The starting design was a 65-residue, three-helix minibinder directed at a MarR-family DNA-binding transcriptional regulator from Paraburkholderia.

Target sequence: MPYSLTEMRILRELASNSADTAAALARNLSLDSGYLSRILTGFEQRALISREPSKADARQTLLRLTEGGRAAYAALATAAIGNIESMLARLTKDEQARLVEAMRVVQQLLS

Starting binder sequence: MSDDEQRRELKRQLFELFMTSDGRELAKILAAALRAAGFDEGLSDEEVLRAGARVADRIAERIVS

This is the structural model for those sequences.
Amino acid sequence: MPYSLTEMRILRELASNSADTAAALARNLSLDSGYLSRILTGFEQRALISREPSKADARQTLLRLTEGGRAAYAALATAAIGNIESMLARLTKDEQARLVEAMRVVQQLLS
Amino acid sequence: MSDDEQRRELKRQLFELFMTSDGRELAKILAAALRAAGFDEGLSDEEVLRAGARVADRIAERIVS
Repeated sequence: MPYSLTEMRILRELASNSADTAAALARNLSLDSGYLSRILTGFEQRALISREPSKADARQTLLRLTEGGRAAYAALATAAIGNIESMLARLTKDEQARLVEAMRVVQQLLS
Repeated sequence: MSDDEQRRELKRQLFELFMTSDGRELAKILAAALRAAGFDEGLSDEEVLRAGARVADRIAERIVS
């Protein structure tokens, strides 16, 4: 895929409306602001996002996924889920059962 | 829940985990999973954490392949 996991996480944050500023993205994803700025510039150049001035604070820029950005993220998410399916399909039945048990423990620890 | 439903939920859980957690958090989470599954026998805590980080890297690589 032509995108890194970090780039996918950024697009997901925007698609889910979990963040709409560079500062929120940097905070939510623990990213260096300069590095994030370069990624966002690349996304804008590819027409995946747009920038708008905030009504509440004109010094603040809001980030939005474009229609193309939403389509790109949907395709990436579909491909990522397919790659997970392929990875799981290589496991034996016993290995899959062990993984299911391990994930149940993870869910308990994260609850 | 059927076996098919469990597999679909596992896919969703792995996708969500990797989209929402940074690399240090993933290493700790997967180390805990390795311990729970009994893959920590004969390993120090540091060794289990390194194994968790390696598993996380391999899964991430496959997710974006």

On the binder's first helix, L10, K11, L14 and F15 lay along a largely nonpolar target surface that included A80, I81, I84, L88 and M103. Binder M19 met target L5, M8 and R12. The second helix rested against target V105, V106 and L110, and the third against target M1, L5, A80, N83, I84 and M87.

All structures and outcomes were computed, not measured, with each mutation's effect inferred from how a structure predictor rated the interface. Every mutant was compared with its parent, the best design at that point. Mutated positions always belong to the binder.

## Mutant 1: position 15

Changing F to D at position 15 ranked far lower than the parent. The phenylalanine had covered target A80, I81 and I84, and the mutant could not be placed with confidence. Putting a small, charged group against this nonpolar patch was probably costly.

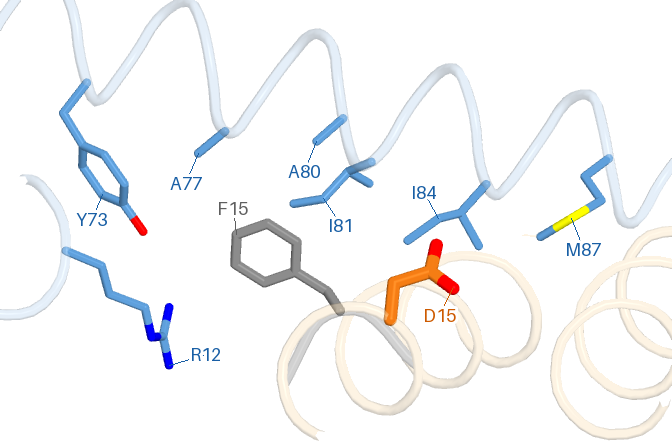
F to D at position 15, overlaid on the parent's pose near target A80, I81 and I84, with the old side chain gray, the new one orange and target residues blue. Only one of the repeated predictions is pictured each time, with dashes for its possible hydrogen bonds; only those that persist from model to model count as bonds in the text.

## Mutant 2: positions 13 and 19

Q to R at position 13, with M to L at position 19, ranked worse. Q13 had touched target Q107, and M19 had lain against target L5, M8 and R12. No reliable pose emerged. Branched leucine may fit less well than flexible methionine, but the two mutations were not separated.

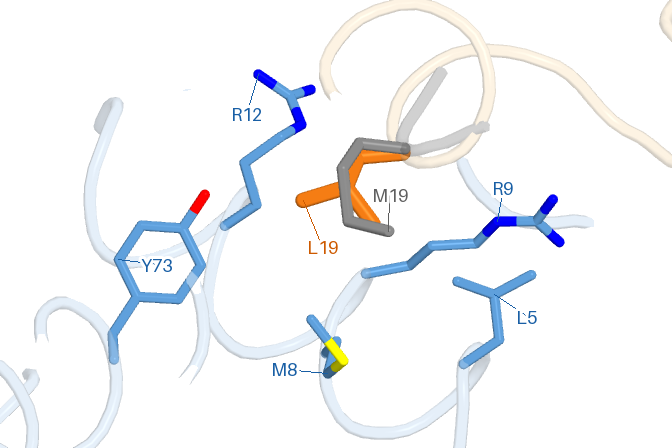
M to L at position 19, near target L5, M8 and R12.

## Mutant 3: positions 10 and 15

The combination of L to A at position 10 and F to I at position 15 was far inferior by the score, and its placement was uncertain. L10 had contacted target L88, L99 and M103. Both mutations reduced nonpolar bulk on the first helix, so either could have been responsible.

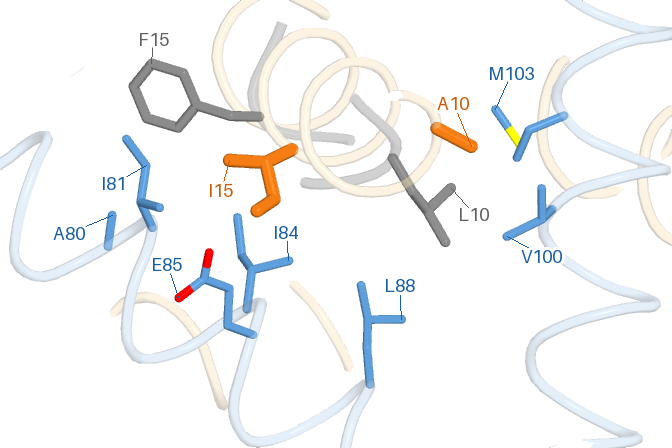
L to A at position 10 and F to I at position 15, near target A80, I81, I84, L88 and M103.

## Mutant 4: position 64

V to N at position 64 was expected to hurt greatly. The valine had nestled against target M1 and L5, with a backbone hydrogen bond to M1. The mutant had no dependable pose, suggesting that a polar amide suited this nonpolar contact poorly.

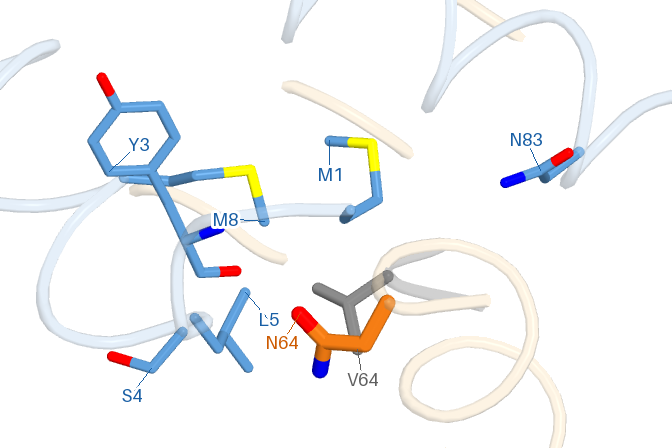
V to N at position 64, near target M1 and L5.

## Mutant 5: positions 15 and 29

F to L at position 15, paired with I to M at position 29, ranked much worse and left the binding mode unresolved. Leucine may not have replaced the ring's broad contact with target A80, I81 and I84. However, altering I29, which had met target V106 and L110, could also have contributed.

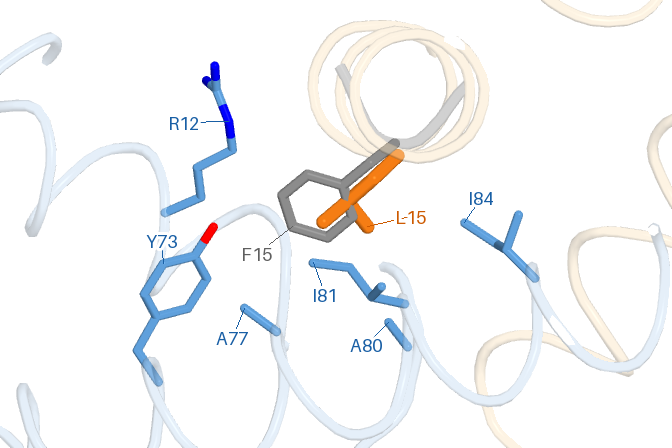
F to L at position 15, near target A80, I81 and I84.

## Mutant 6: positions 11 and 16

K to A at position 11, with E to D at position 16, ranked far higher and became the parent. A11 kept the lysine's contacts with target I81, I84 and E85, while the salt bridge to E85 passed to binder R8 and binder R7 also reached E85. The shorter D16 only grazed target R12, losing the glutamate's salt bridge, and a few contacts from binder F15, I63 and V64 disappeared. Alanine may have let the helix seat more comfortably, although neither mutation was tested alone.

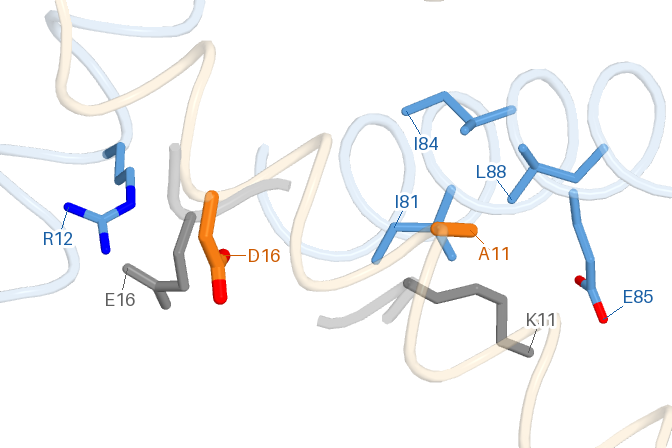
K to A at position 11 and E to D at position 16, near target R12, I81, I84 and E85.

## Mutant 7: position 22

D to S at position 22 left the ranking essentially unchanged and was not kept. This loop aspartate had only brushed target R9, and serine made no persistent contact, consistent with a peripheral position.

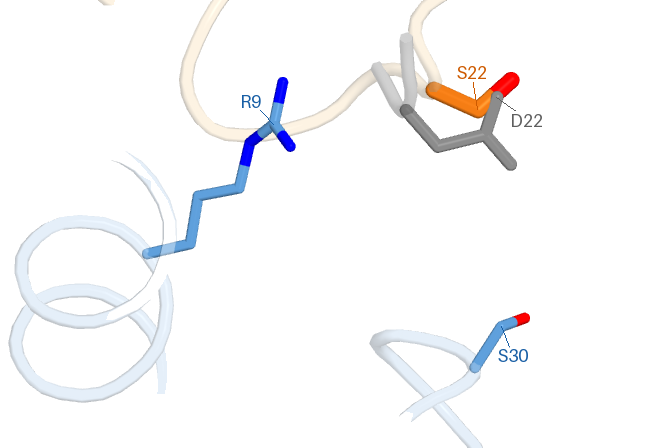
D to S at position 22, near target R9 and S30.

## Mutant 8: position 3

D to Y at position 3 was expected to help and was carried forward. The salt bridge to target K93 gave way to packing against that lysine and a backbone hydrogen bond to target Q96. Binder Q6 also gained a hydrogen bond to Q96, and binder I59 reached target I84. A ring lying against the lysine's hydrocarbon chain may have been worth more than an exposed charge pair.

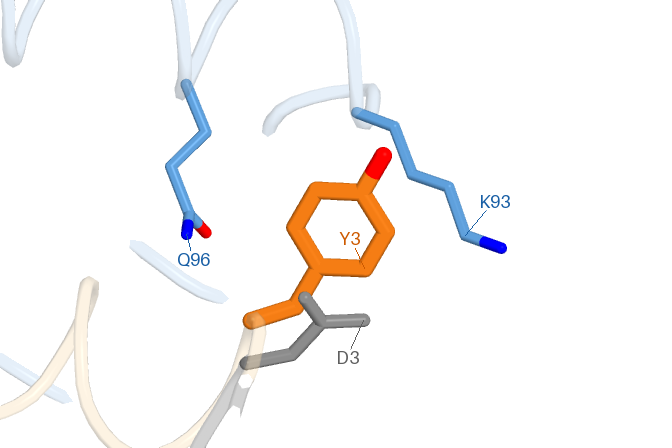
D to Y at position 3, near target K93 and Q96.

## Mutant 9: positions 39 and 64

F to M at position 39, together with V to L at position 64, ranked level with the parent, which was retained. M39 gave up most of the ring's contact with target E95 and R98, and binder A37 and G38 lost R98 as well. L64 preserved the packing on target S4 and L5 and added a backbone hydrogen bond to target M1. Gains and losses may have cancelled.

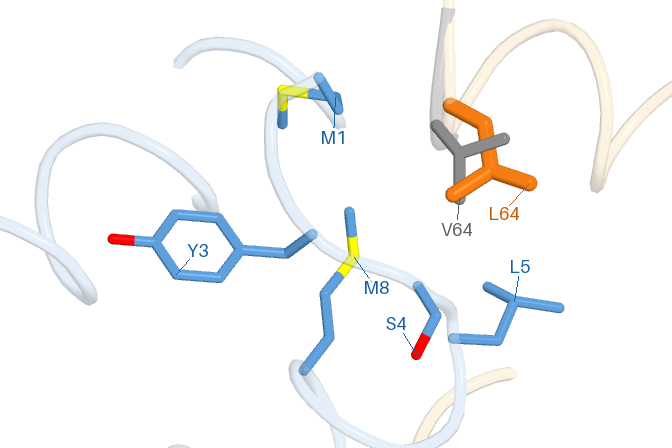
V to L at position 64, near target M1, S4 and L5.

## Mutant 10: position 13

Q to I at position 13 made no appreciable difference and was set aside. Isoleucine touched target Q107 as glutamine had, suggesting that this contact did not require an amide.

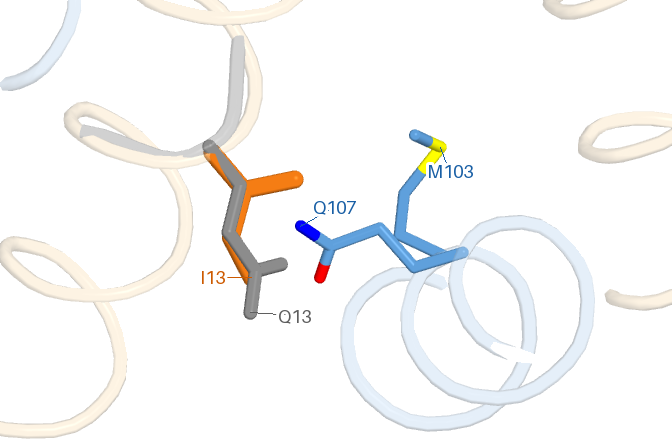
Q to I at position 13, near target M103 and Q107.

## Mutant 11: position 21

With S to A at position 21, the mutant ranked about the same, so the parent stood. The hydrogen bond to target R9 came from the loop's backbone and survived removal of the hydroxyl.

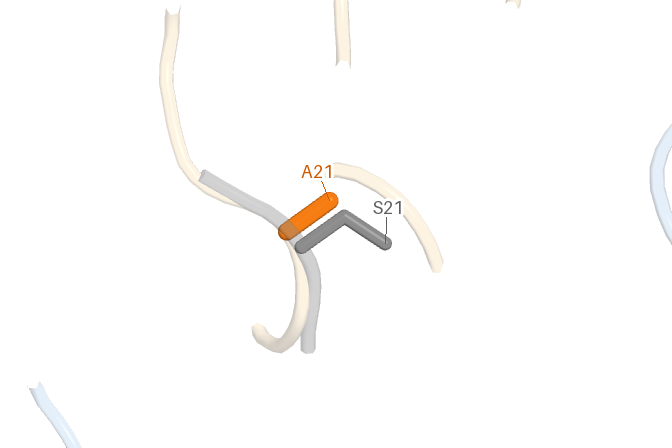
S to A at position 21, with no target residue close enough to be drawn.

## Mutant 12: position 13

Q to S at position 13 was neutral by the score and was not adopted. Serine exchanged packing on target Q107 for a hydrogen bond to it. The position thus accepted both small polar and branched nonpolar side chains.

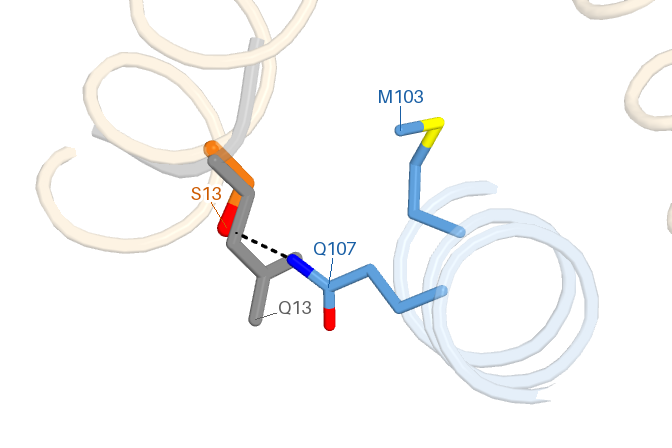
Q to S at position 13, near target M103 and Q107.

## Mutant 13: positions 15 and 60

F to Y at position 15, combined with A to M at position 60, ranked lower. Y15 retained the contacts with target A77, A80 and I81 and added a hydrogen bond to target Y73. M60 pressed against target L5, which alanine had scarcely reached. Meanwhile, binder A11 lost target I81 and binder M19 lost target R9. Either larger residue might have nudged the first helix out of position.

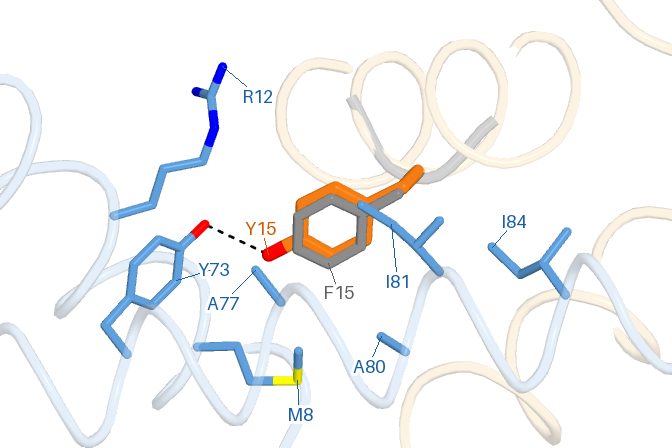
F to Y at position 15, near target Y73, A77, A80 and I81.

## Mutant 14: position 33

A to V at position 33 was superior by the score and became the new parent. Alanine had made only marginal contact with target A102 and V106, whereas valine packed against M103 and V106. Binder L10, Q13 and A32 gained contacts with target V100, M103 and V106, respectively. The two extra methyl groups probably filled spare room beneath the second helix.

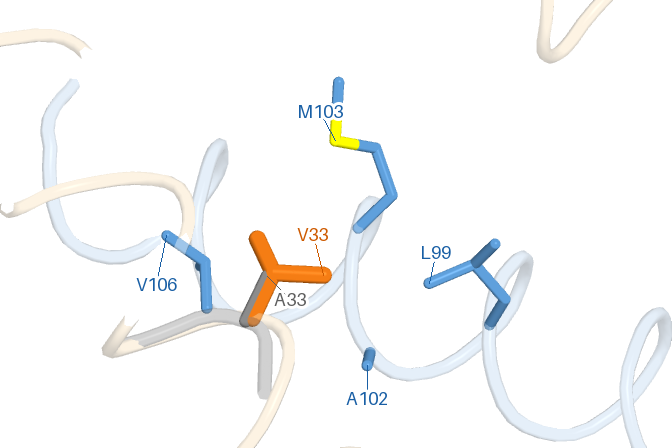
A to V at position 33, near target A102, M103 and V106.

## Mutant 15: positions 6 and 15

Q to F at position 6, with F to V at position 15, ranked far worse. F6 packed against target V100, which glutamine had hardly touched, but V15 kept only target A80 and I81, losing A77. Binder R7, L10 and Q13 also lost contacts. Removal of the ring at position 15 was a plausible cause, though F6 may have shared responsibility.

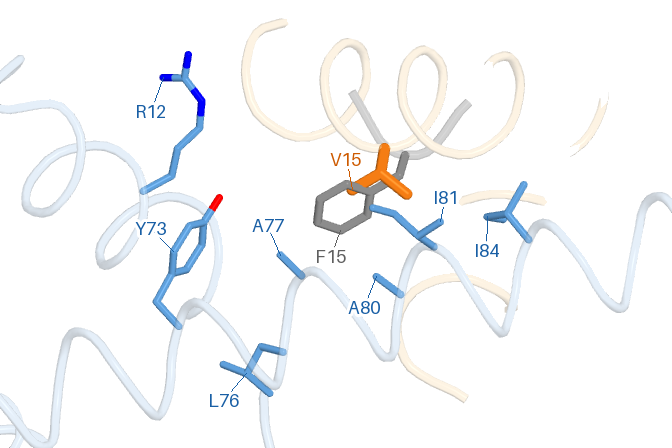
F to V at position 15, near target A77, A80 and I81.

## Mutant 16: positions 11 and 14

A to F at position 11, alongside L to V at position 14, was expected to hurt severely. F11 kept target E85 and gained L88 but lost I81 and I84. V14 retained target I84 while losing L88 and M103, and binder R7 lost its packing on E85 and L88. A bulky ring and a shortened neighbor may together have unseated the helix.

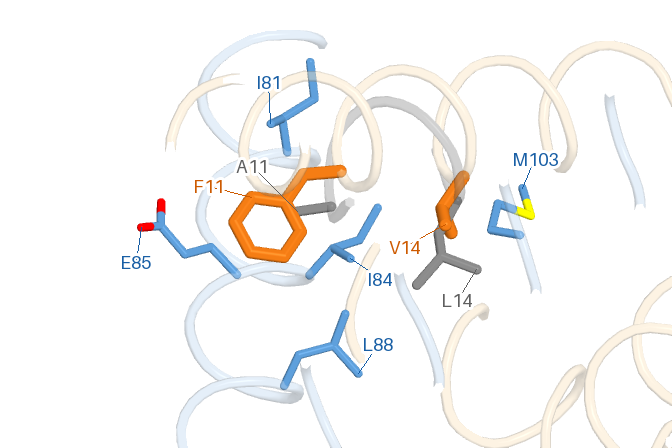
A to F at position 11 and L to V at position 14, near target I81, I84, E85, L88 and M103.

## Final design and target preferences

Mutant 14 was the best design overall, ranking far above the start with a confidently predicted interface. It carried D to Y at position 3, K to A at position 11, E to D at position 16 and A to V at position 33. In this model, binder D16 did form a salt bridge with target R12.

Final binder sequence: MSYDEQRRELARQLFDLFMTSDGRELAKILAAVLRAAGFDEGLSDEEVLRAGARVADRIAERIVS

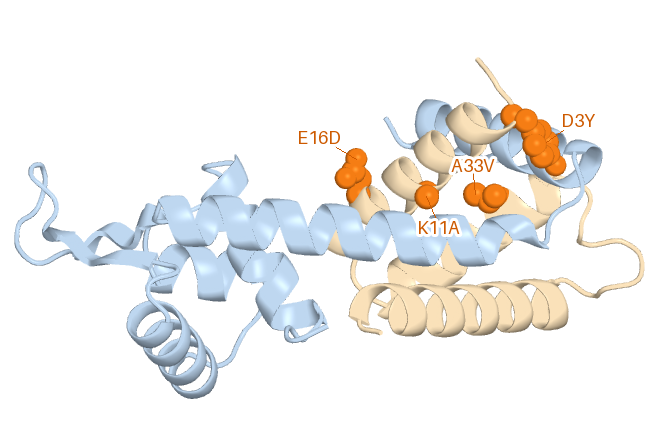
The final complex, with the target pale blue, the binder pale orange and the side chains that differ from the start shown as orange spheres.

The predictions favored a closely fitted nonpolar face on the binder's first helix: L10 and L14 against target L88 and M103, a small A11 against I81 and I84, and F15 over A77, A80 and I81. Every mutant that replaced F15 ranked lower, although only aspartate was tested alone. Binder M19 covered target L5, M8 and R12, while binder R8 paired with target E85.

Away from this core, the predictions favored tyrosine at binder position 3 beside target K93, valine at 33 against target M103 and V106, and a nonpolar residue at 64 beside target L5. Binder positions 13, 21 and 22 tolerated the single mutations tried. They argued against charge at 15 and a polar amide at 64 and, on evidence from paired mutations only, against shrinking L10 or L14 or putting a large ring at 11.